The starting design is a 94-residue helical minibinder directed at an IclR helix-turn-helix domain-containing protein from Nocardioidaceae. All structures here are modeled, so every effect on binding is a prediction, not a measurement.

Target sequence: MSSDTPSKAPPTPFRGREPGAVDNAFAILEQVARSGAGVSAREIAESLGMPRATAYRILKHLVQQEYLVRSPDLSGFALGQRVRNLAGAVAPLDPTGGP

Starting design: MSKEDKKELKKFKKILEVLIDAYKYLKKNEKISKKIIENIIASIEWIAHQIKFLENGEDVSIKSLEIDVIQFEKKYKKLLSKEHLEKLEEYLNQ

Backbone model:
Amino acid sequence: MSSDTPSKAPPTPFRGREPGAVDNAFAILEQVARSGAGVSAREIAESLGMPRATAYRILKHLVQQEYLVRSPDLSGFALGQRVRNLAGAVAPLDPTGGP
Amino acid sequence: MSKEDKKELKKFKKILEVLIDAYKYLKKNEKISKKIIENIIASIEWIAHQIKFLENGEDVSIKSLEIDVIQFEKKYKKLLSKEHLEKLEEYLNQ
């Protein structure tokens, strides 16, 4: 039972995804929202101080997952339909908590 | 990499050569605004990175990459030379 796991330091079991990569994905989404539709990958990377290869890889994933779409001029990005779907699921604020 | 994936990679590398050549041609045309030229190179950089990811065995959809190239051609069709358009369409139909 416990002899297998707790008696030895386990290998770093969460090596596959670091909180930094998750933070970067959200930072990119927020930057697109702040910059508006059409912001380029270069602009995003510069604004966030992110290496360009890292930004392009995350952008690829976000487009594949429909969190981003390519802007109509193909030079940049806009928030995708999946963000709209998430926004539709936001819990309503309780009016008694007030403004 | 599968034999089919190697053929697709070779095709997209040729397409990228055409796109880069088109950019160099368009950049020399002073009648085209700098903003449009910047948008063109940004589009090509996106495509180039997708091709690099495909070459590295990363998860890249061949269909999505084709769509990116078709959308580029459609968007900039009036600016591209006849020669560049013919080459792009030739490779896309392979």

The binder meets the target through helix 2, helix 3 and the loop between them. On helix 2, Trp46 sits among the target's Tyr56, Leu59, Lys60, Arg70 and Phe77, while His49 and Phe53 lie along target Tyr56. Binder Glu45 pairs with target Arg42 and Arg52, and the loop's Glu58 with target Arg57. Helix 3 offers Asp68 to target Arg70 and rests against the target's Asp73 and Leu74.

## Mutant 1

Ser43→Tyr + Val60→Glu leaves predicted affinity about the same and is not kept. Binder Ser43 hydrogen-bonds to the backbone of target Leu74, whereas tyrosine leans against that residue. Val60 only grazes the target, and glutamate finds no steady partner. Binder Gln50 and Asp59 gain polar contacts with target Lys60, without net benefit.

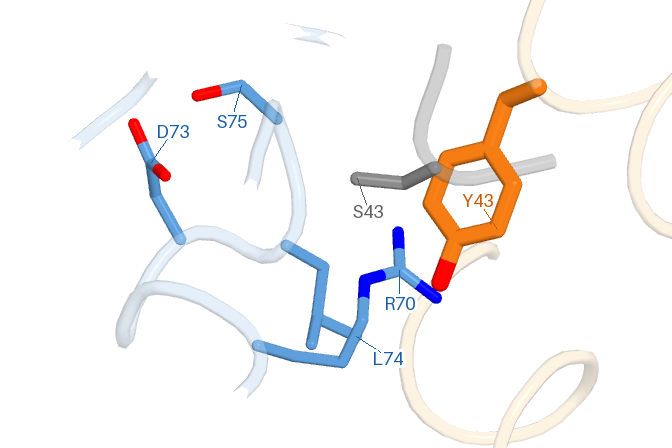
Ser43→Tyr, with the old side chain gray, the new one orange, and target Arg70, Asp73, Leu74 and Ser75 blue. Each close-up shows one of several predicted models, with close polar atoms joined by dashes; the text goes by what most predictions agree on, which may be fewer bonds.

## Mutant 2

Glu45→Ala + Phe53→Trp is predicted to diminish binding greatly. Alanine cannot reproduce Glu45's salt bridges to target Arg42 and Arg52 or its hydrogen bond to Tyr56. Tryptophan enlarges the ring that lies against target Tyr56 and Arg57. The mutant cannot be placed reliably, so its contacts are unknown.

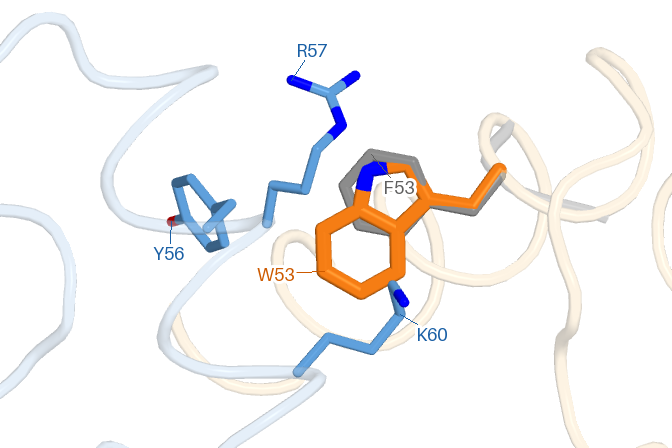
Phe53→Trp, overlaid on the earlier design's pose, beside target Tyr56, Arg57 and Lys60.

## Mutant 3

With Phe53→Val + Phe72→Tyr, predicted affinity decreases sharply. Valine may be too short to cover target Tyr56 and Arg57, while tyrosine adds a hydroxyl to a helix 3 ring that just brushes target Leu74. No dependable complex emerges, and either change could be responsible.

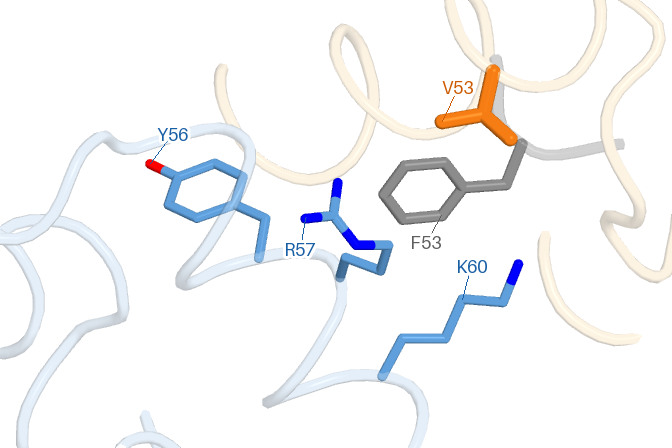
Phe53→Val near target Tyr56, Arg57 and Lys60.

## Mutant 4

Trp46→Gln + Gln71→Trp is predicted to destabilize the complex severely. A smaller, polar side chain replaces the indole lodged by target Tyr56, Leu59 and Phe77, and a bulky one replaces the glutamine beside target Leu74. Lost nonpolar burial is a plausible cause, but the mutant's placement is too uncertain to confirm it.

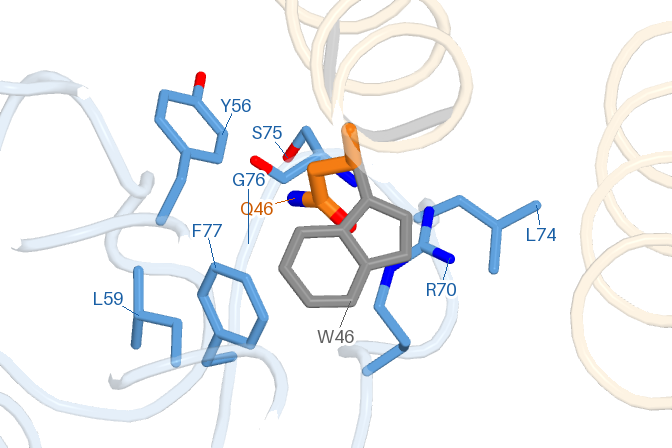
Trp46→Gln, overlaid on the earlier design's pose, among target Tyr56, Leu59, Arg70 and Phe77.

## Mutant 5

On its own, Phe53→Trp is predicted to diminish binding. The model settles on no clear arrangement, and the larger ring may fit poorly against target Tyr56 and Arg57. The loss is milder than in mutant 2, which suggests that removing binder Glu45 carries its own cost there.

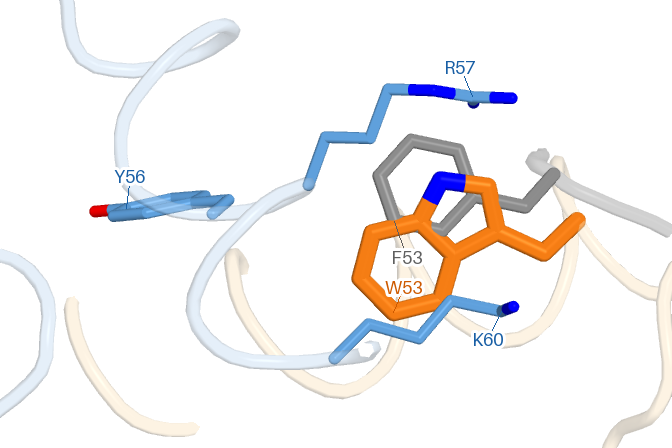
Phe53→Trp beside target Tyr56, Arg57 and Lys60.

## Mutant 6

Predicted affinity decreases steeply with Trp46→Met. Methionine is nonpolar but lacks the broad, rigid face that tryptophan presents to target Tyr56, Leu59, Lys60, Arg70 and Phe77. There is no trustworthy pose to inspect, but hydrophobicity alone appears insufficient here.

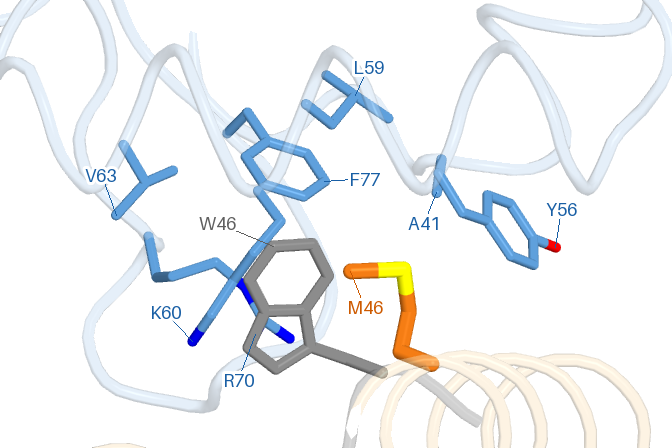
Trp46→Met among target Tyr56, Leu59, Lys60, Arg70 and Phe77.

## Mutant 7

Asn39→Ala is predicted to boost binding, and this mutant becomes the running best. On helix 2, Asn39 rests against target Ser75, whereas alanine only skims Asp73 and Ser75. One turn along, binder Ser43 gains a hydrogen bond to target Arg70. The smaller, helix-favoring residue may let this segment settle more comfortably beside the target loop.

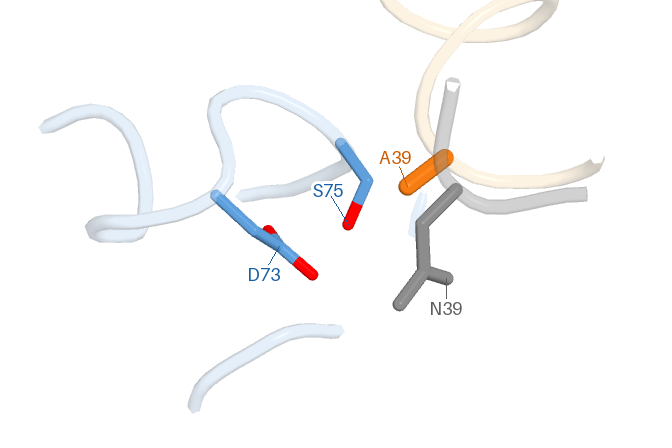
Asn39→Ala next to target Asp73 and Ser75.

## Mutant 8

Phe53→Tyr is predicted to destabilize the complex relative to the new running best. The ring still lies against target Tyr56 and Arg57, and the tyrosine adds hydrogen bonds to the backbone of target Ala53 and Arg57. These contacts do not explain the loss, though stripping water from the hydroxyl may cost more than the bonds return.

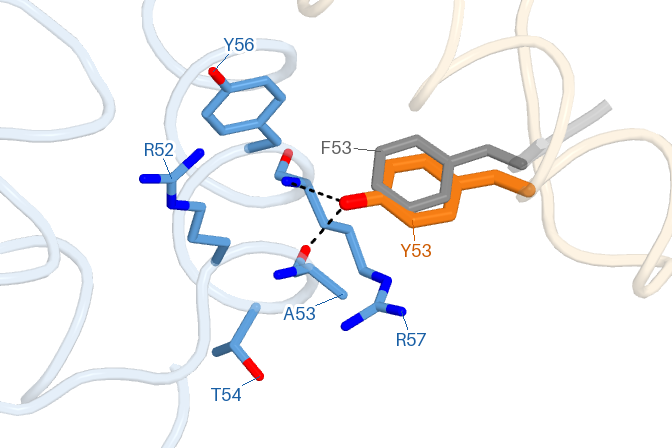
Phe53→Tyr with target Ala53, Tyr56 and Arg57.

## Mutant 9

For Trp46→Phe + Phe53→Asn, predicted affinity decreases. Binder Phe46 keeps target Leu59, Lys60, Arg70 and Phe77 but no longer reaches Tyr56. Binder Asn53 also loses that tyrosine and scarcely meets target Arg57. Uncovering Tyr56 is a likely cost, though the two changes cannot be separated.

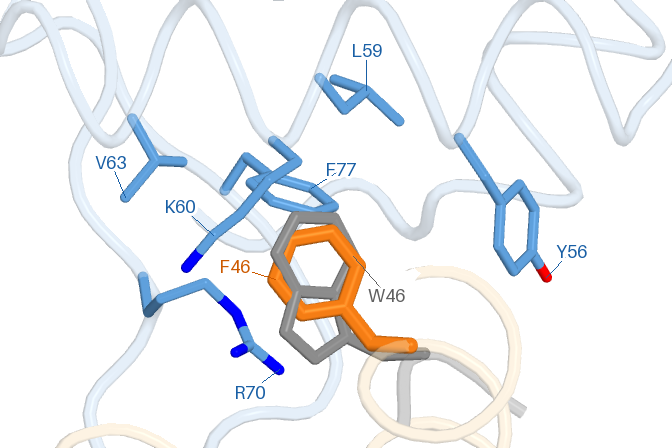
Trp46→Phe among target Tyr56, Leu59, Lys60, Arg70 and Phe77.

## Mutant 10

Ala42→Asp + His49→Met is predicted to stabilize the complex, and both helix 2 changes join Ala39 in the running best. Where Ala42 touches target Ser75, aspartate forms a salt bridge with target Arg42, which binder Glu45 gives up. Methionine keeps histidine's contact with target Tyr56 and extends to Ala53.

Elsewhere, binder Trp46 reaches target Ala41 and binder Lys75 pairs with target Asp73, while binder Ser43 loses target Arg70 and Leu74. The benefit could come from charge pairing, wider nonpolar contact or both.

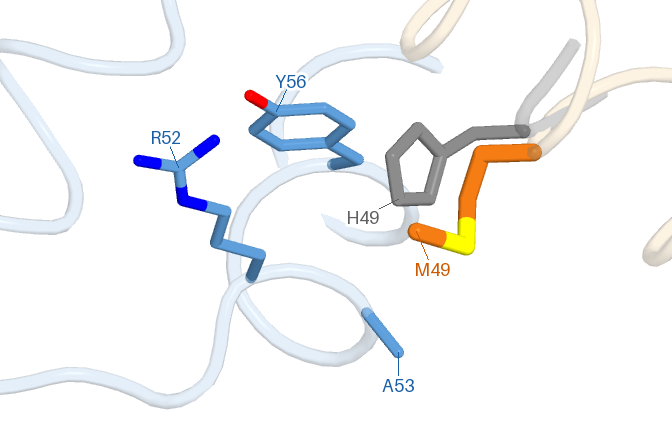
His49→Met near target Arg52, Ala53 and Tyr56.

## Mutant 11

A large decrease in predicted affinity follows Phe53→Met + Asp59→Thr. In the running best, Phe53 covers target Tyr56, Arg57 and Lys60, and Asp59 makes backbone hydrogen bonds to target Lys60 and Gln64. Methionine gives up the flat ring, and branched threonine may reshape the loop, but no reliable structure is available to check either idea.

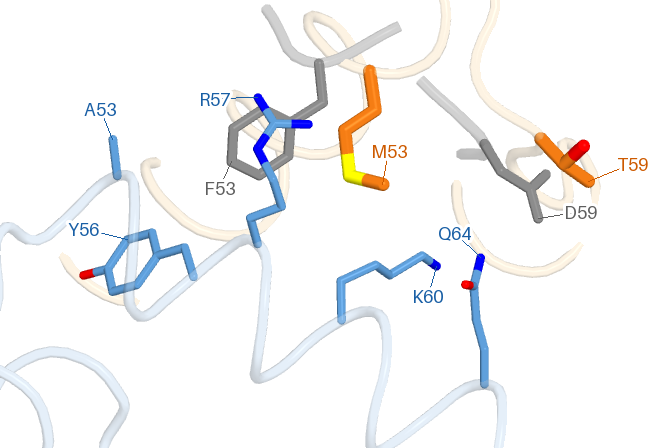
Phe53→Met + Asp59→Thr with target Tyr56, Arg57, Lys60 and Gln64.

## Mutant 12

Glu58→Trp is predicted to diminish binding drastically. This loop glutamate lies along target Arg57 and forms a salt bridge with it. Tryptophan removes the charge and adds bulk, and the binder's position becomes uncertain. The ion pair probably matters, although crowding could also contribute.

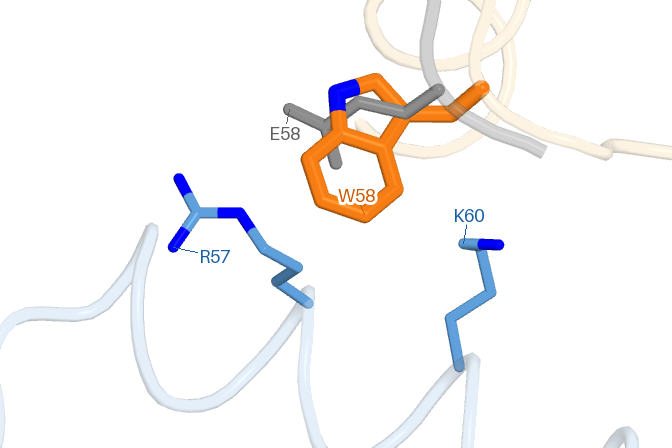
Glu58→Trp beside target Arg57 and Lys60.

## Mutant 13

Met49→Gln + Asp59→Gln is predicted to destabilize the complex. Binder Gln49 still meets target Ala53 and Tyr56, though its amide may suit that surface less well. Binder Gln59 keeps the backbone hydrogen bond to target Lys60 but loses the one to Gln64. The salt bridge from binder Lys75 to target Asp73 also disappears.

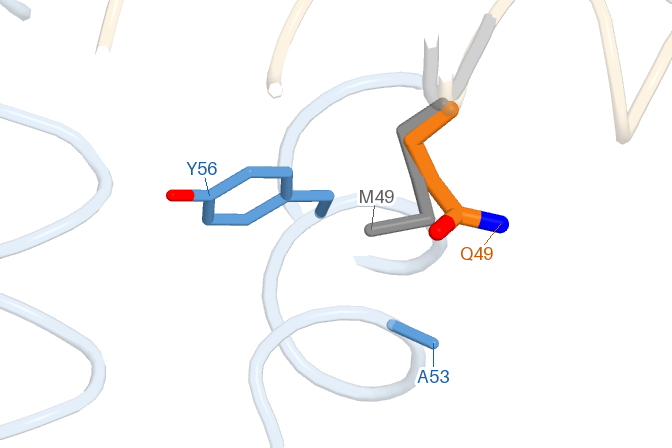
Met49→Gln next to target Ala53 and Tyr56.

## Mutant 14

Predicted affinity decreases with Met49→Trp + Glu58→Gln. Tryptophan retains contact with target Ala53 and Tyr56, but neighboring binder Trp46 loses target Ala41. Neutral Gln58 forfeits the salt bridge and hardly reaches target Arg57. As in mutant 12, a loss accompanies removal of this acid, although here the second change may share the blame.

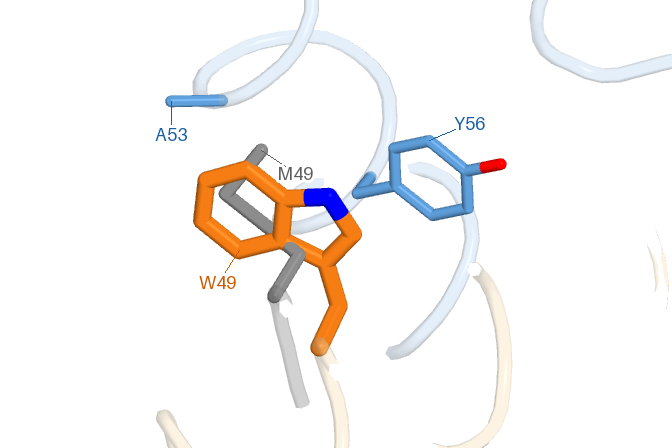
Met49→Trp beside target Ala53 and Tyr56.

## Mutant 15

Ser43→Ala + Lys75→Tyr is predicted to boost binding, and both changes enter the running best. Binder Ser43 has no steady partner at this stage, whereas alanine sits against target Leu74. On helix 3, tyrosine trades lysine's salt bridge with target Asp73 for close contact with Pro72 and Asp73. Together, these suggest that this target loop rewards a snug surface fit.

Binder Asp42 also moves against target Ser40 and Ser75, lying less closely along Arg42. Binder Phe53 exchanges target Lys60 for Ala53, and binder Asp59 loses its bond to target Gln64.

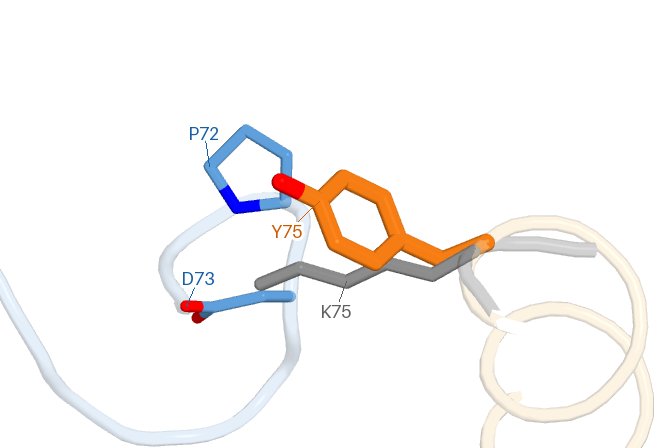
Lys75→Tyr near target Pro72 and Asp73, with the old binder overlaid on the new pose.

## Mutant 16

Met49→Leu + Phe72→His is predicted to destabilize the complex greatly. Branched leucine may follow target Ala53 and Tyr56 less readily than methionine, and histidine makes the ring at the edge of target Leu74 more polar. The model gives no convincing placement, so the cause stays unresolved.

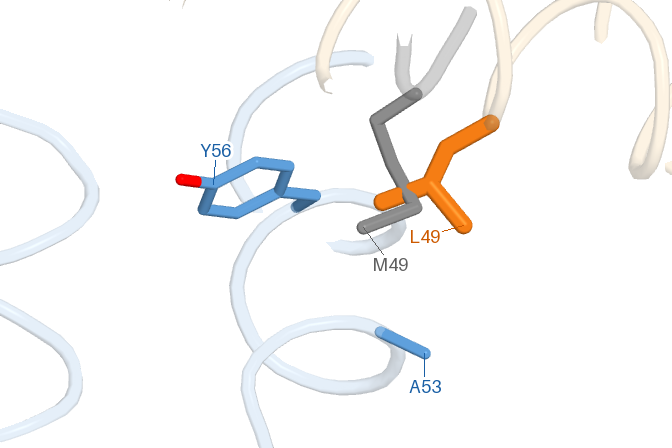
Met49→Leu near target Ala53 and Tyr56.

## Mutant 17

With Ala43→Gly + Tyr75→Lys, predicted affinity decreases sharply. Glycine keeps only a faint touch on target Asp73 and Leu74 and may loosen helix 2. Lysine restores the salt bridge to target Asp73 but leaves Pro72. Binder Gln71 and Tyr76 lose their hydrogen bonds to that loop's backbone, and binder Asp42 parts from target Ser75. The recovered charge pair apparently cannot compensate.

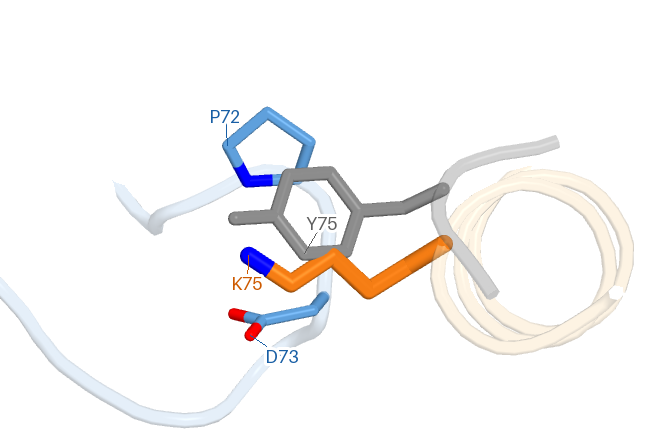
Tyr75→Lys beside target Pro72 and Asp73.

## Mutant 18

Ile36→Thr leaves predicted affinity essentially unchanged, and the running best keeps isoleucine. Neither side chain at this helix 2 position makes a lasting contact with the target, which is consistent with the neutral outcome.

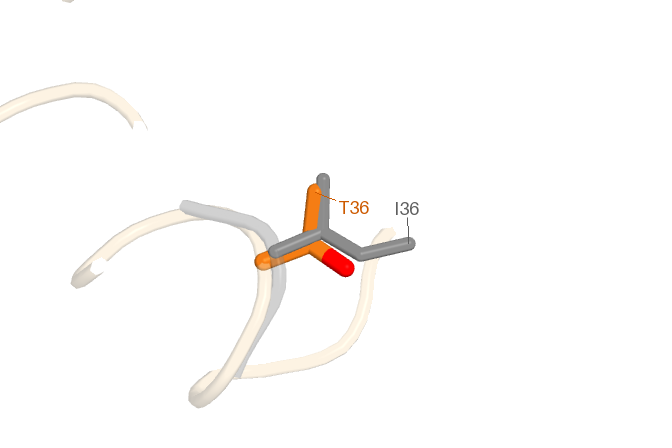
Ile36→Thr, with no target residue close enough to be drawn.

## Mutant 19

Predicted affinity increases with Leu19→Lys + Glu45→Asp, and both changes are kept. In the running best, Glu45 engages only target Arg52. The shorter aspartate preserves that salt bridge while resting against target Tyr56 and hydrogen-bonding to it. Binder Phe72 closes onto target Leu74, and binder Met49 leaves target Ala53. Position 19, on helix 1, has no steady target contact either way, so aspartate is the likelier contributor, although it is not tested alone.

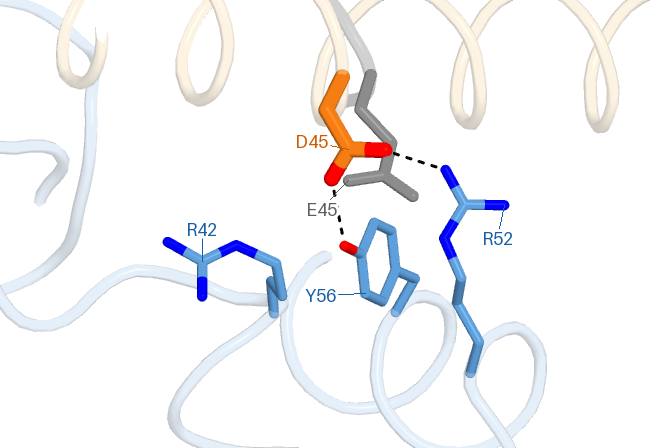
Glu45→Asp with target Arg42, Arg52 and Tyr56.

## The resulting design

Mutant 19 is the overall best and is predicted to bind far better than the start. It carries Leu19→Lys + Asn39→Ala + Ala42→Asp + Ser43→Ala + Glu45→Asp + His49→Met + Lys75→Tyr, and its interface is modeled with confidence.

Final design: MSKEDKKELKKFKKILEVKIDAYKYLKKNEKISKKIIEAIIDAIDWIAMQIKFLENGEDVSIKSLEIDVIQFEKYYKKLLSKEHLEKLEEYLNQ

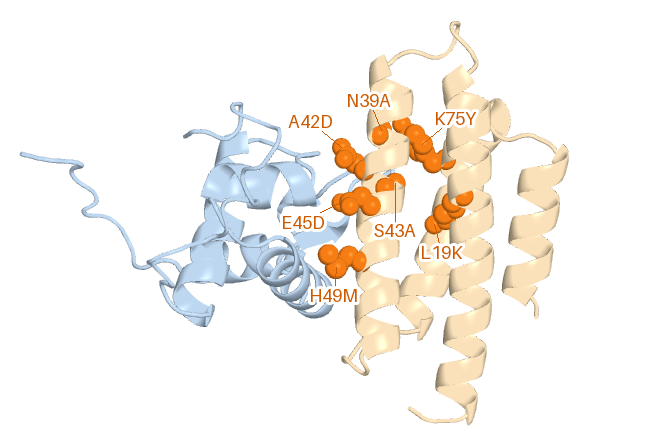
The whole final complex, with the target pale blue, the binder pale orange and side chains that differ from the start as orange spheres.

## What this target wants

The predictions favor a nonpolar ridge on binder helix 2, built from Trp46, Met49 and Phe53 around target Tyr56. Single changes support tryptophan over methionine at 46, and phenylalanine over tyrosine or tryptophan at 53. Flexible methionine looks best at 49, though every comparison there involves a second change.

Around this ridge, they favor acids facing the target's arginines: binder Asp42 with Arg42, Asp45 with Arg52, Glu58 with Arg57, and the never-varied Asp68 with Arg70. Along the target loop from Pro72 to Ser75, they favor small alanines at binder positions 39 and 43 and an aromatic tyrosine at 75, with binder Gln71 and Tyr76 hydrogen-bonding to the target backbone.

They argue against replacing binder Trp46 or Phe53 and against removing the acids at 45 and 58. Glycine at 43 and replacements for binder Asp59, Gln71 or Phe72 also deserve caution, although their predicted losses come only from paired changes.